The target is a CoA-binding domain-containing protein from an unclassified Helicobacter.

Target sequence: MNIKDIVANVKDIAIVGLSPDVSKDSNMVGRFLQNRGFNIIPIYPKKQEILGKMSYPSLSEALNSGESFQIVVVFRKSAAVLDIAKEVLDLQDKNKIKCFWMQLGISNKEAKALLEKAGIVVVEDKCIKLEMEAFGL

Starting minibinder sequence: LTVTDDDFARFYDDYDDDDDNGKGRPSAATRAAFRAFYAEKRARQLAELARYSGLSSEELRRLLRL

Folding the sequences together gives this model.
Amino acid sequence: MNIKDIVANVKDIAIVGLSPDVSKDSNMVGRFLQNRGFNIIPIYPKKQEILGKMSYPSLSEALNSGESFQIVVVFRKSAAVLDIAKEVLDLQDKNKIKCFWMQLGISNKEAKALLEKAGIVVVEDKCIKLEMEAFGL
Amino acid sequence: LTVTDDDFARFYDDYDDDDDNGKGRPSAATRAAFRAFYAEKRARQLAELARYSGLSSEELRRLLRL
Repeated sequence: MNIKDIVANVKDIAIVGLSPDVSKDSNMVGRFLQNRGFNIIPIYPKKQEILGKMSYPSLSEALNSGESFQIVVVFRKSAAVLDIAKEVLDLQDKNKIKCFWMQLGISNKEAKALLEKAGIVVVEDKCIKLEMEAFGL
Repeated sequence: LTVTDDDFARFYDDYDDDDDNGKGRPSAATRAAFRAFYAEKRARQLAELARYSGLSSEELRRLLRL
């Protein structure tokens, strides 16, 4: 499955580890996706405005507040990924997650195995911005 | 090249409520090692995309401003 198939009919992307610091890659990628028309839902431990959007401390809190997302992009150290994957698997069916994307330098085989068993597309160790740009998106 | 999760956190992950291993600010050598590691991973992704897209690596670098 290529990036075109992954983003097809997707409007909402949650970014876990979306830093408010504009010098961080997570912020730059978030800006890129927002400029492409995606609704970005920042997941960050402190509640604040990031990229003009109020952050949530978790994916569950975002969902409980009425947000919706089909892709989860992760900017967290590899050791933190499994807990995030388990949280995704516990979310309600009305927020069906199409893809779990681990950014460049991030991979977790256990998380990948769990998510793929649930029918979620998993990408590891790739920058989503580079994939979109290479495919003219 | 070996980059720890703690080195990664100083470049990407700023969750300050994660476990603190007592490590100080990364040295210039550690920062350089991380940049090299990240650049290598980006180069591998770029090479794969060039092969898949039919573009040369030079064309793809120019398009992606790398």

Every structure and binding outcome here is a computed prediction, with no measurement behind it.

The first candidate makes the substitutions Y15Q, in a binder loop, and R42W, in helix 1. The starting design cannot be placed reliably on the target, so the old contacts are unknown. The binder bearing this pair is predicted to underperform the start, which remains the working design. Its placement is also uncertain, leaving no structural explanation.

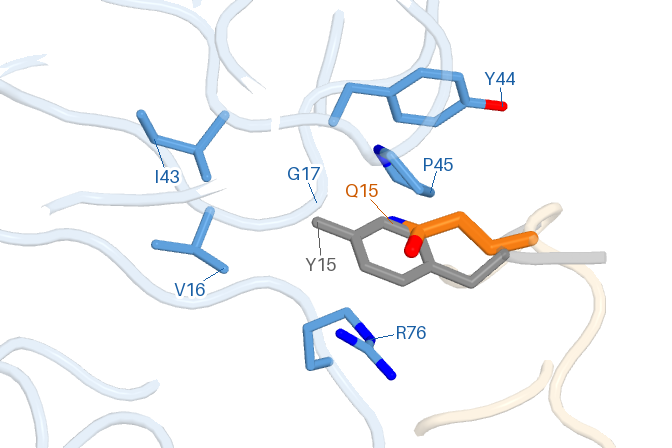
Y15Q, with the old side chain in gray, the new in orange, and target residues including Y44, P45 and R76 in blue. Dashes in these pictures mark polar contacts in a single prediction; the text goes by what most predictions agree on, which may be fewer bonds.

Next come D5S, in a loop, and L64S, in helix 2, again with no known contacts beforehand. Together they favor binding in the model, and both are kept. The binder now has a defined position, with S5 hydrogen-bonding to target S78 and the backbone of G105, while S64 makes no lasting contact. A small hydroxyl may suit that spot better than a carboxylate, though neither substitution is tested alone.

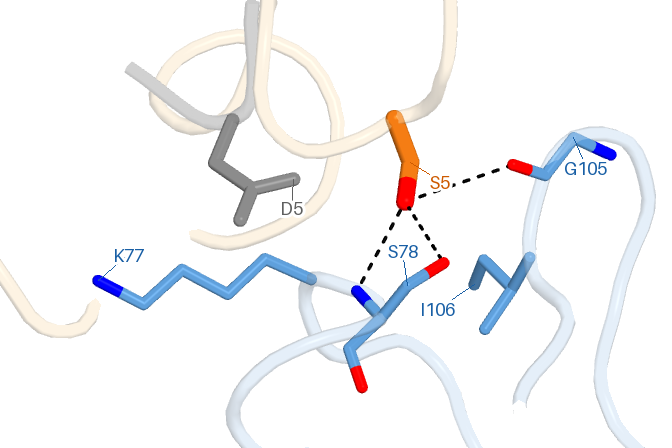
D5S near target S78 and G105, with the old binder laid onto the new pose.

Y38H, L46F, E48G and L63I all alter interface residues. Y38 touches target D25 and L104, L46 meets L130, E48 forms a salt bridge with K126, and L63 rests against E133 and A134. There is reason to expect weaker binding, and the set is dropped. The binder loses its defined position, so the responsible change cannot be identified.

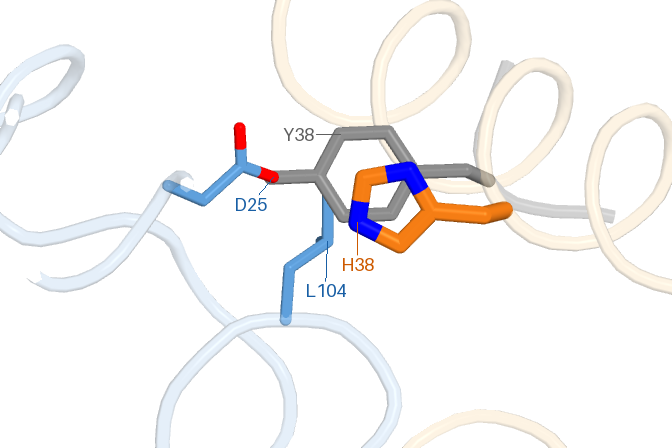
Y38H beside target D25 and L104.

Y38M alone replaces the tyrosine that hydrogen-bonds to target D25 and leans on L104. Compared with the working design, it is predicted to enhance affinity, and it is adopted. M38 keeps only the L104 contact, and binder D18 loses a salt bridge to target K46. A flexible, nonpolar side chain plausibly fits L104 well enough to outweigh those losses.

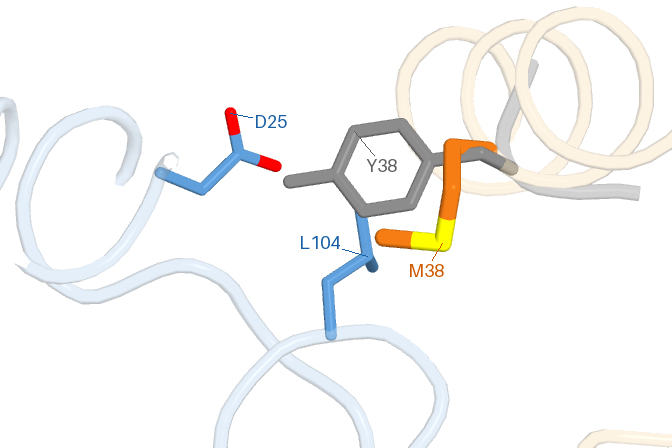
Y38M beside target D25 and L104.

K41R and Y52R both lie in helix 1. K41 touches target L104 and G105 and pairs with D125, while Y52 has no regular partner. After these substitutions, the binder is expected to hold on more tightly, and both carry forward. R41 retains the D125 salt bridge, and R52 adds one to target E131. That new pairing may explain the gain, despite the positive charge of target K126 nearby.

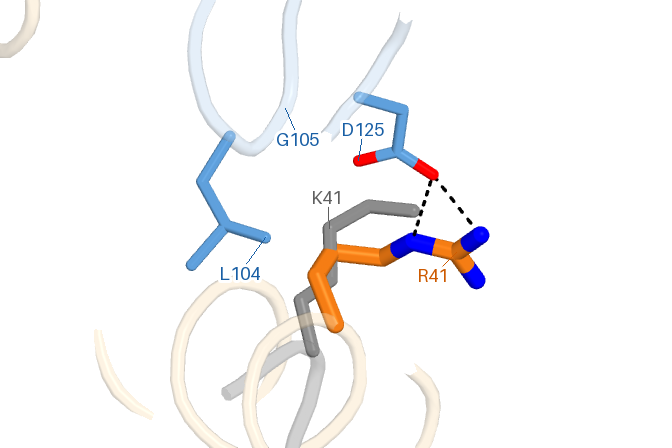
K41R with target L104, G105 and D125.

The next candidate combines F37I, M38I, L46R and L66F. F37, M38 and L46 rest on target G105, L104 and L130 respectively, while L66 grazes K129 and E133. This binder is predicted to underperform the working design by a wide margin and is discarded. It has no reliable placement. Branched isoleucines may fit poorly, or arginine may be unwelcome beside the target's nonpolar L130.

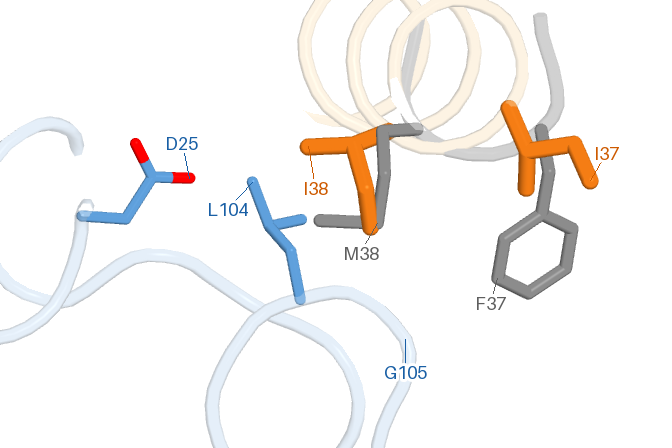
M38I and F37I near target D25, L104 and G105.

D14G, S53T, L55K and L63I follow. D14 hydrogen-bonds to target S19 and Y44, S53 touches F135, and L55 and L63 meet A134, with L63 also reaching E133. The combination favors predicted binding and enters the working design. G14 only brushes target Y44 and P45, but T53 spans A134 and F135, K55 hydrogen-bonds to the A134 backbone, and I63 stays against E133. Binder L60 also gains contact with A134, so a better fit around this target helix may be responsible.

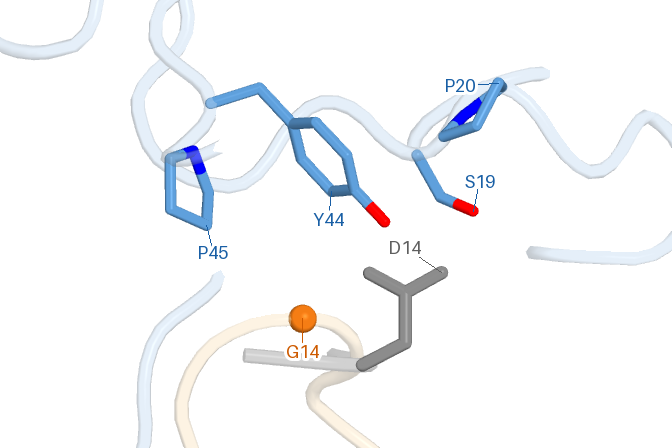
D14G near target S19, Y44 and P45.

R41L, R42M, E48L and S64K come as a group. R41 bridges to target D125, R42 lies against L130, E48 skims K126, and the S64 backbone hydrogen-bonds to K129. There is reason to expect much weaker binding, so none is kept. L41 still touches target L104, and M42 and K64 both meet L130, but the D125 salt bridge disappears, as do binder S5's hydrogen bonds to S78. These polar losses are the likely cost.

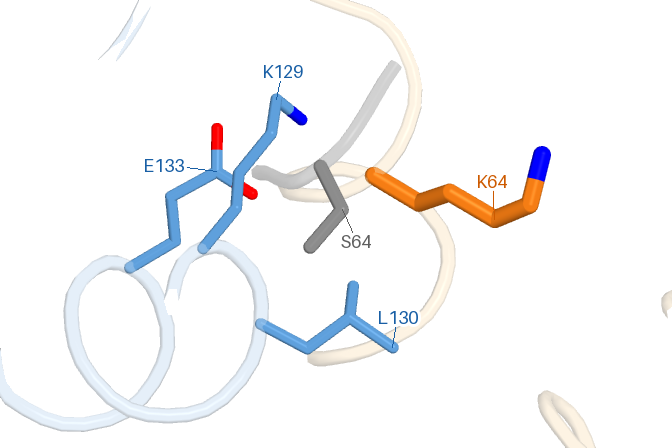
S64K with target K129, L130 and E133.

Another candidate carries S5N, D13N, D19N and E48Y. S5 hydrogen-bonds to target S78 and G105, D13 and E48 lightly touch Y44 and K126 respectively, and D19 has no stable partner. The set is predicted to reduce affinity and is left behind. N13 gains a bond to the backbone of target F75 and Y48 settles against K126, but N5 loses serine's hydrogen bonds. Asparagine may be too large for that niche.

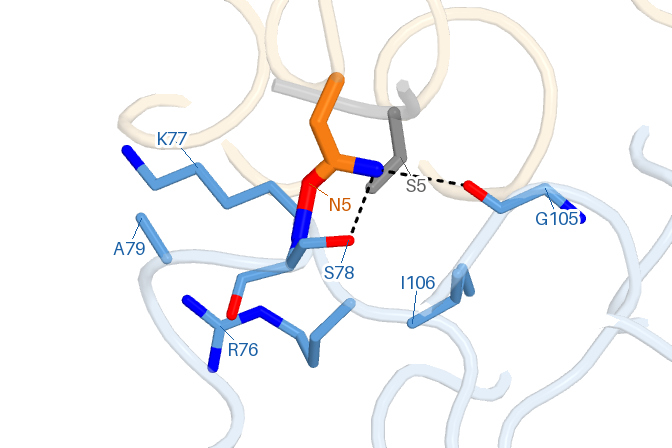
S5N among target S78, A79, G105 and I106.

L1Q and S64H replace a leucine touching target S107 and D125 and the serine whose backbone bonds to K129. Afterward, the modelled binder holds on about as tightly as the working design, which stays unchanged. Q1 makes no lasting contact, whereas H64 touches target L130 and A134 and hydrogen-bonds to E133. Gains and losses may cancel.

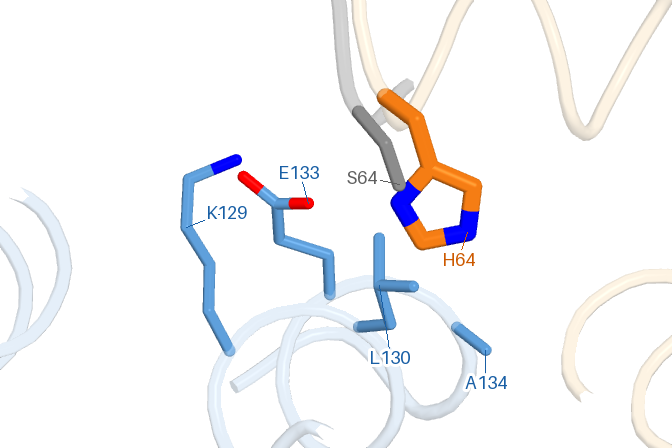
S64H with target K129, L130, E133 and A134.

L1I changes the same leucine, and R41K replaces the arginine that contacts target L104 and D125. The binder bearing both is predicted to underperform the working design and is set aside. K41 preserves the salt bridge, but I1 disengages, and binder S5 and D6 lose their hydrogen bonds to target S78. A loosened N-terminal loop could explain the decline.

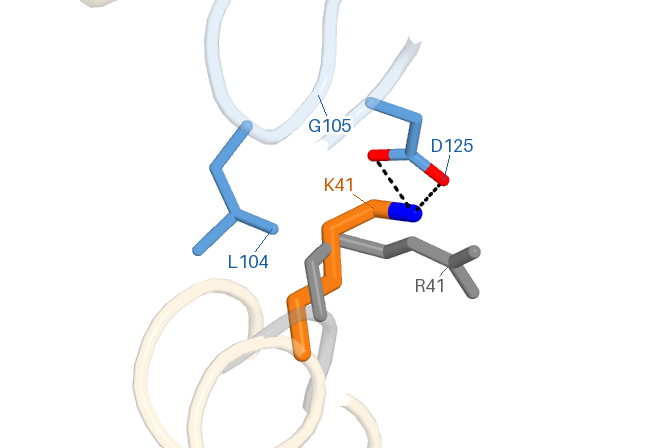
R41K with target L104, G105 and D125.

D19Q, G22R, A50S and S57E all affect positions without persistent target contacts. Together they are computed to favor binding, and all are carried forward. The new side chains find no steady partners either, and some contacts elsewhere vanish, including that of binder L46 with target L130. The contacts do not explain this gain.

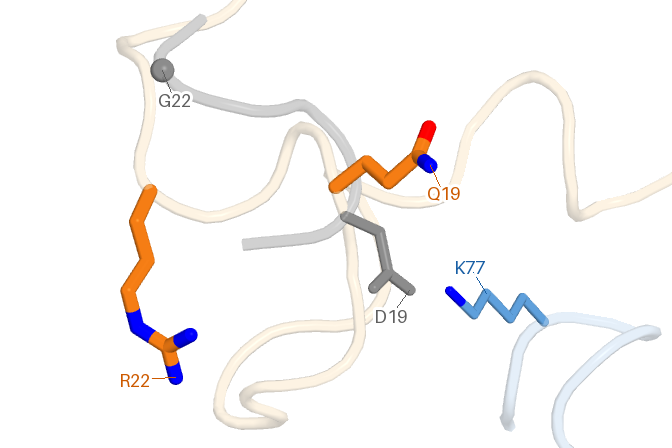
D19Q and G22R with target K77.

L49F changes only a helix 1 leucine nestled against target L130, E131 and A134. There is reason to expect far weaker binding, so leucine stays. F49 reaches target F135 but loses L130, and binder S5 and D6 lose their bonds to target S78. The larger ring probably disturbs how the helix sits, with effects across the interface.

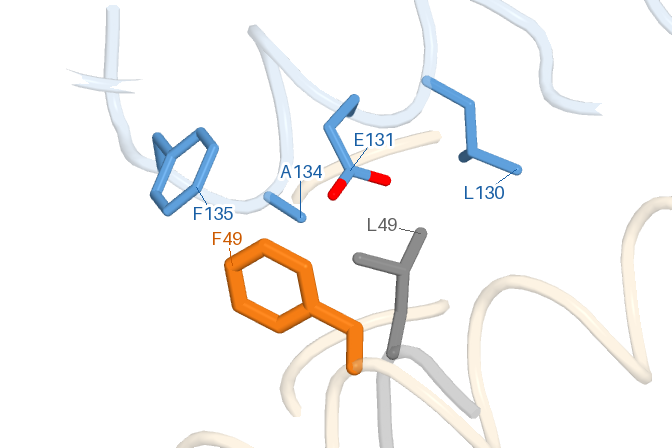
L49F against target L130, E131, A134 and F135.

R10V, D18E, Q45W and T53M are tried together. R10 grazes target K24, D18 pairs with R76, and T53 touches F135. Q45 fits against target K126, C127 and L130, hydrogen-bonding to E131 and the C127 backbone. The set is predicted to reduce affinity sharply and is dropped. No dependable placement emerges. Bulky tryptophan in glutamine's polar site is a plausible cause, though it is not isolated.

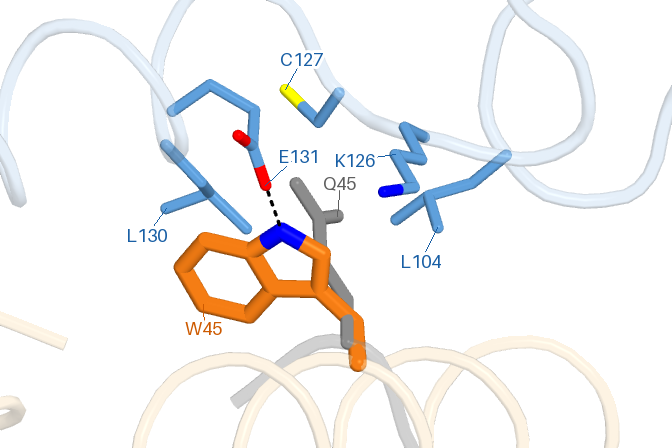
Q45W among target K126, C127, L130 and E131.

F11L, Y12F, F37Y and Q45R change that same glutamine along with aromatic residues: F11 skims target K24, Y12 touches R76 and I106, and F37 covers G105. This binder is predicted to underperform the working design badly and is not kept. R45 forms a salt bridge with target E131, but loses the C127 bond and sits near the like-charged K126. The binder also shifts and gives up its bonds to target S78. Position 45 may need glutamine's size and neutrality, although the other substitutions could contribute.

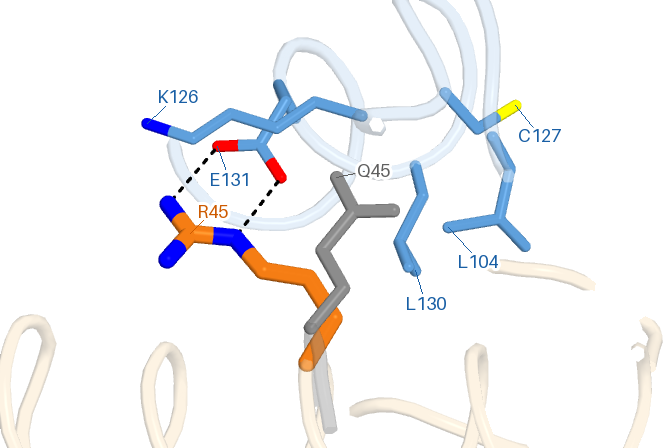
Q45R among target K126, C127, L130 and E131.

L1Q and R42Q replace a leucine that now has no steady contact and an arginine lying against target L130. The pair has a neutral influence on predicted binding, and the working design stands. Q1 remains free, and Q42 only brushes target L104 and L130, suggesting that arginine's packing here contributes little.

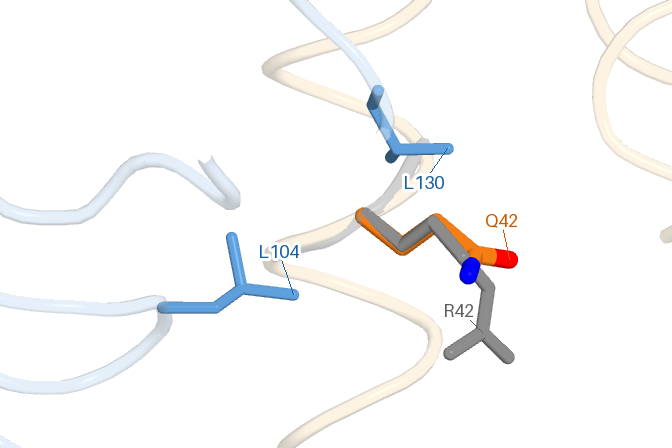
R42Q near target L104 and L130.

The best design overall is the twelfth candidate, predicted to bind far better than the start and with a confidently modelled interface. It carries D5S, D14G, D19Q, G22R, Y38M, K41R, A50S, Y52R, S53T, L55K, S57E, L63I and L64S.

Final sequence: LTVTSDDFARFYDGYDDDQDNRKGRPSAATRAAFRAFMAERRARQLAELSRRTGKSEEELRRISRL

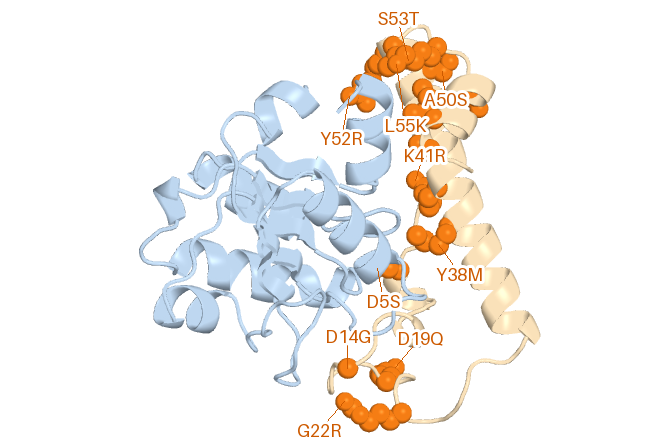
The final complex, with the target in pale blue, the binder in pale orange, and side chains that differ from the start as orange spheres.

For this target, the predictions favor a binder helix with well-sized nonpolar side chains: methionine at 38 against target L104, and leucine at 49 against L130, E131 and A134. These preferences rest on single substitutions, while the others are inferred from grouped changes and contacts. Along that helix, the models favor arginine at 41 for target D125, glutamine at 45 for the C127 backbone and E131, and arginine at 52 for E131. Binder T53, K55, L60 and I63 extend the interface over target E133 to F135.

In the binder's loops, the predictions favor a small hydroxyl at 5 for target S78, with aromatic Y12 and Y15 and acidic D17 and D18 around target R76. They argue against phenylalanine at 49 and, less directly, against bulky or positive residues at 45, removing the charge at 41, and changes that pull the binder's N-terminal loop away from target S78.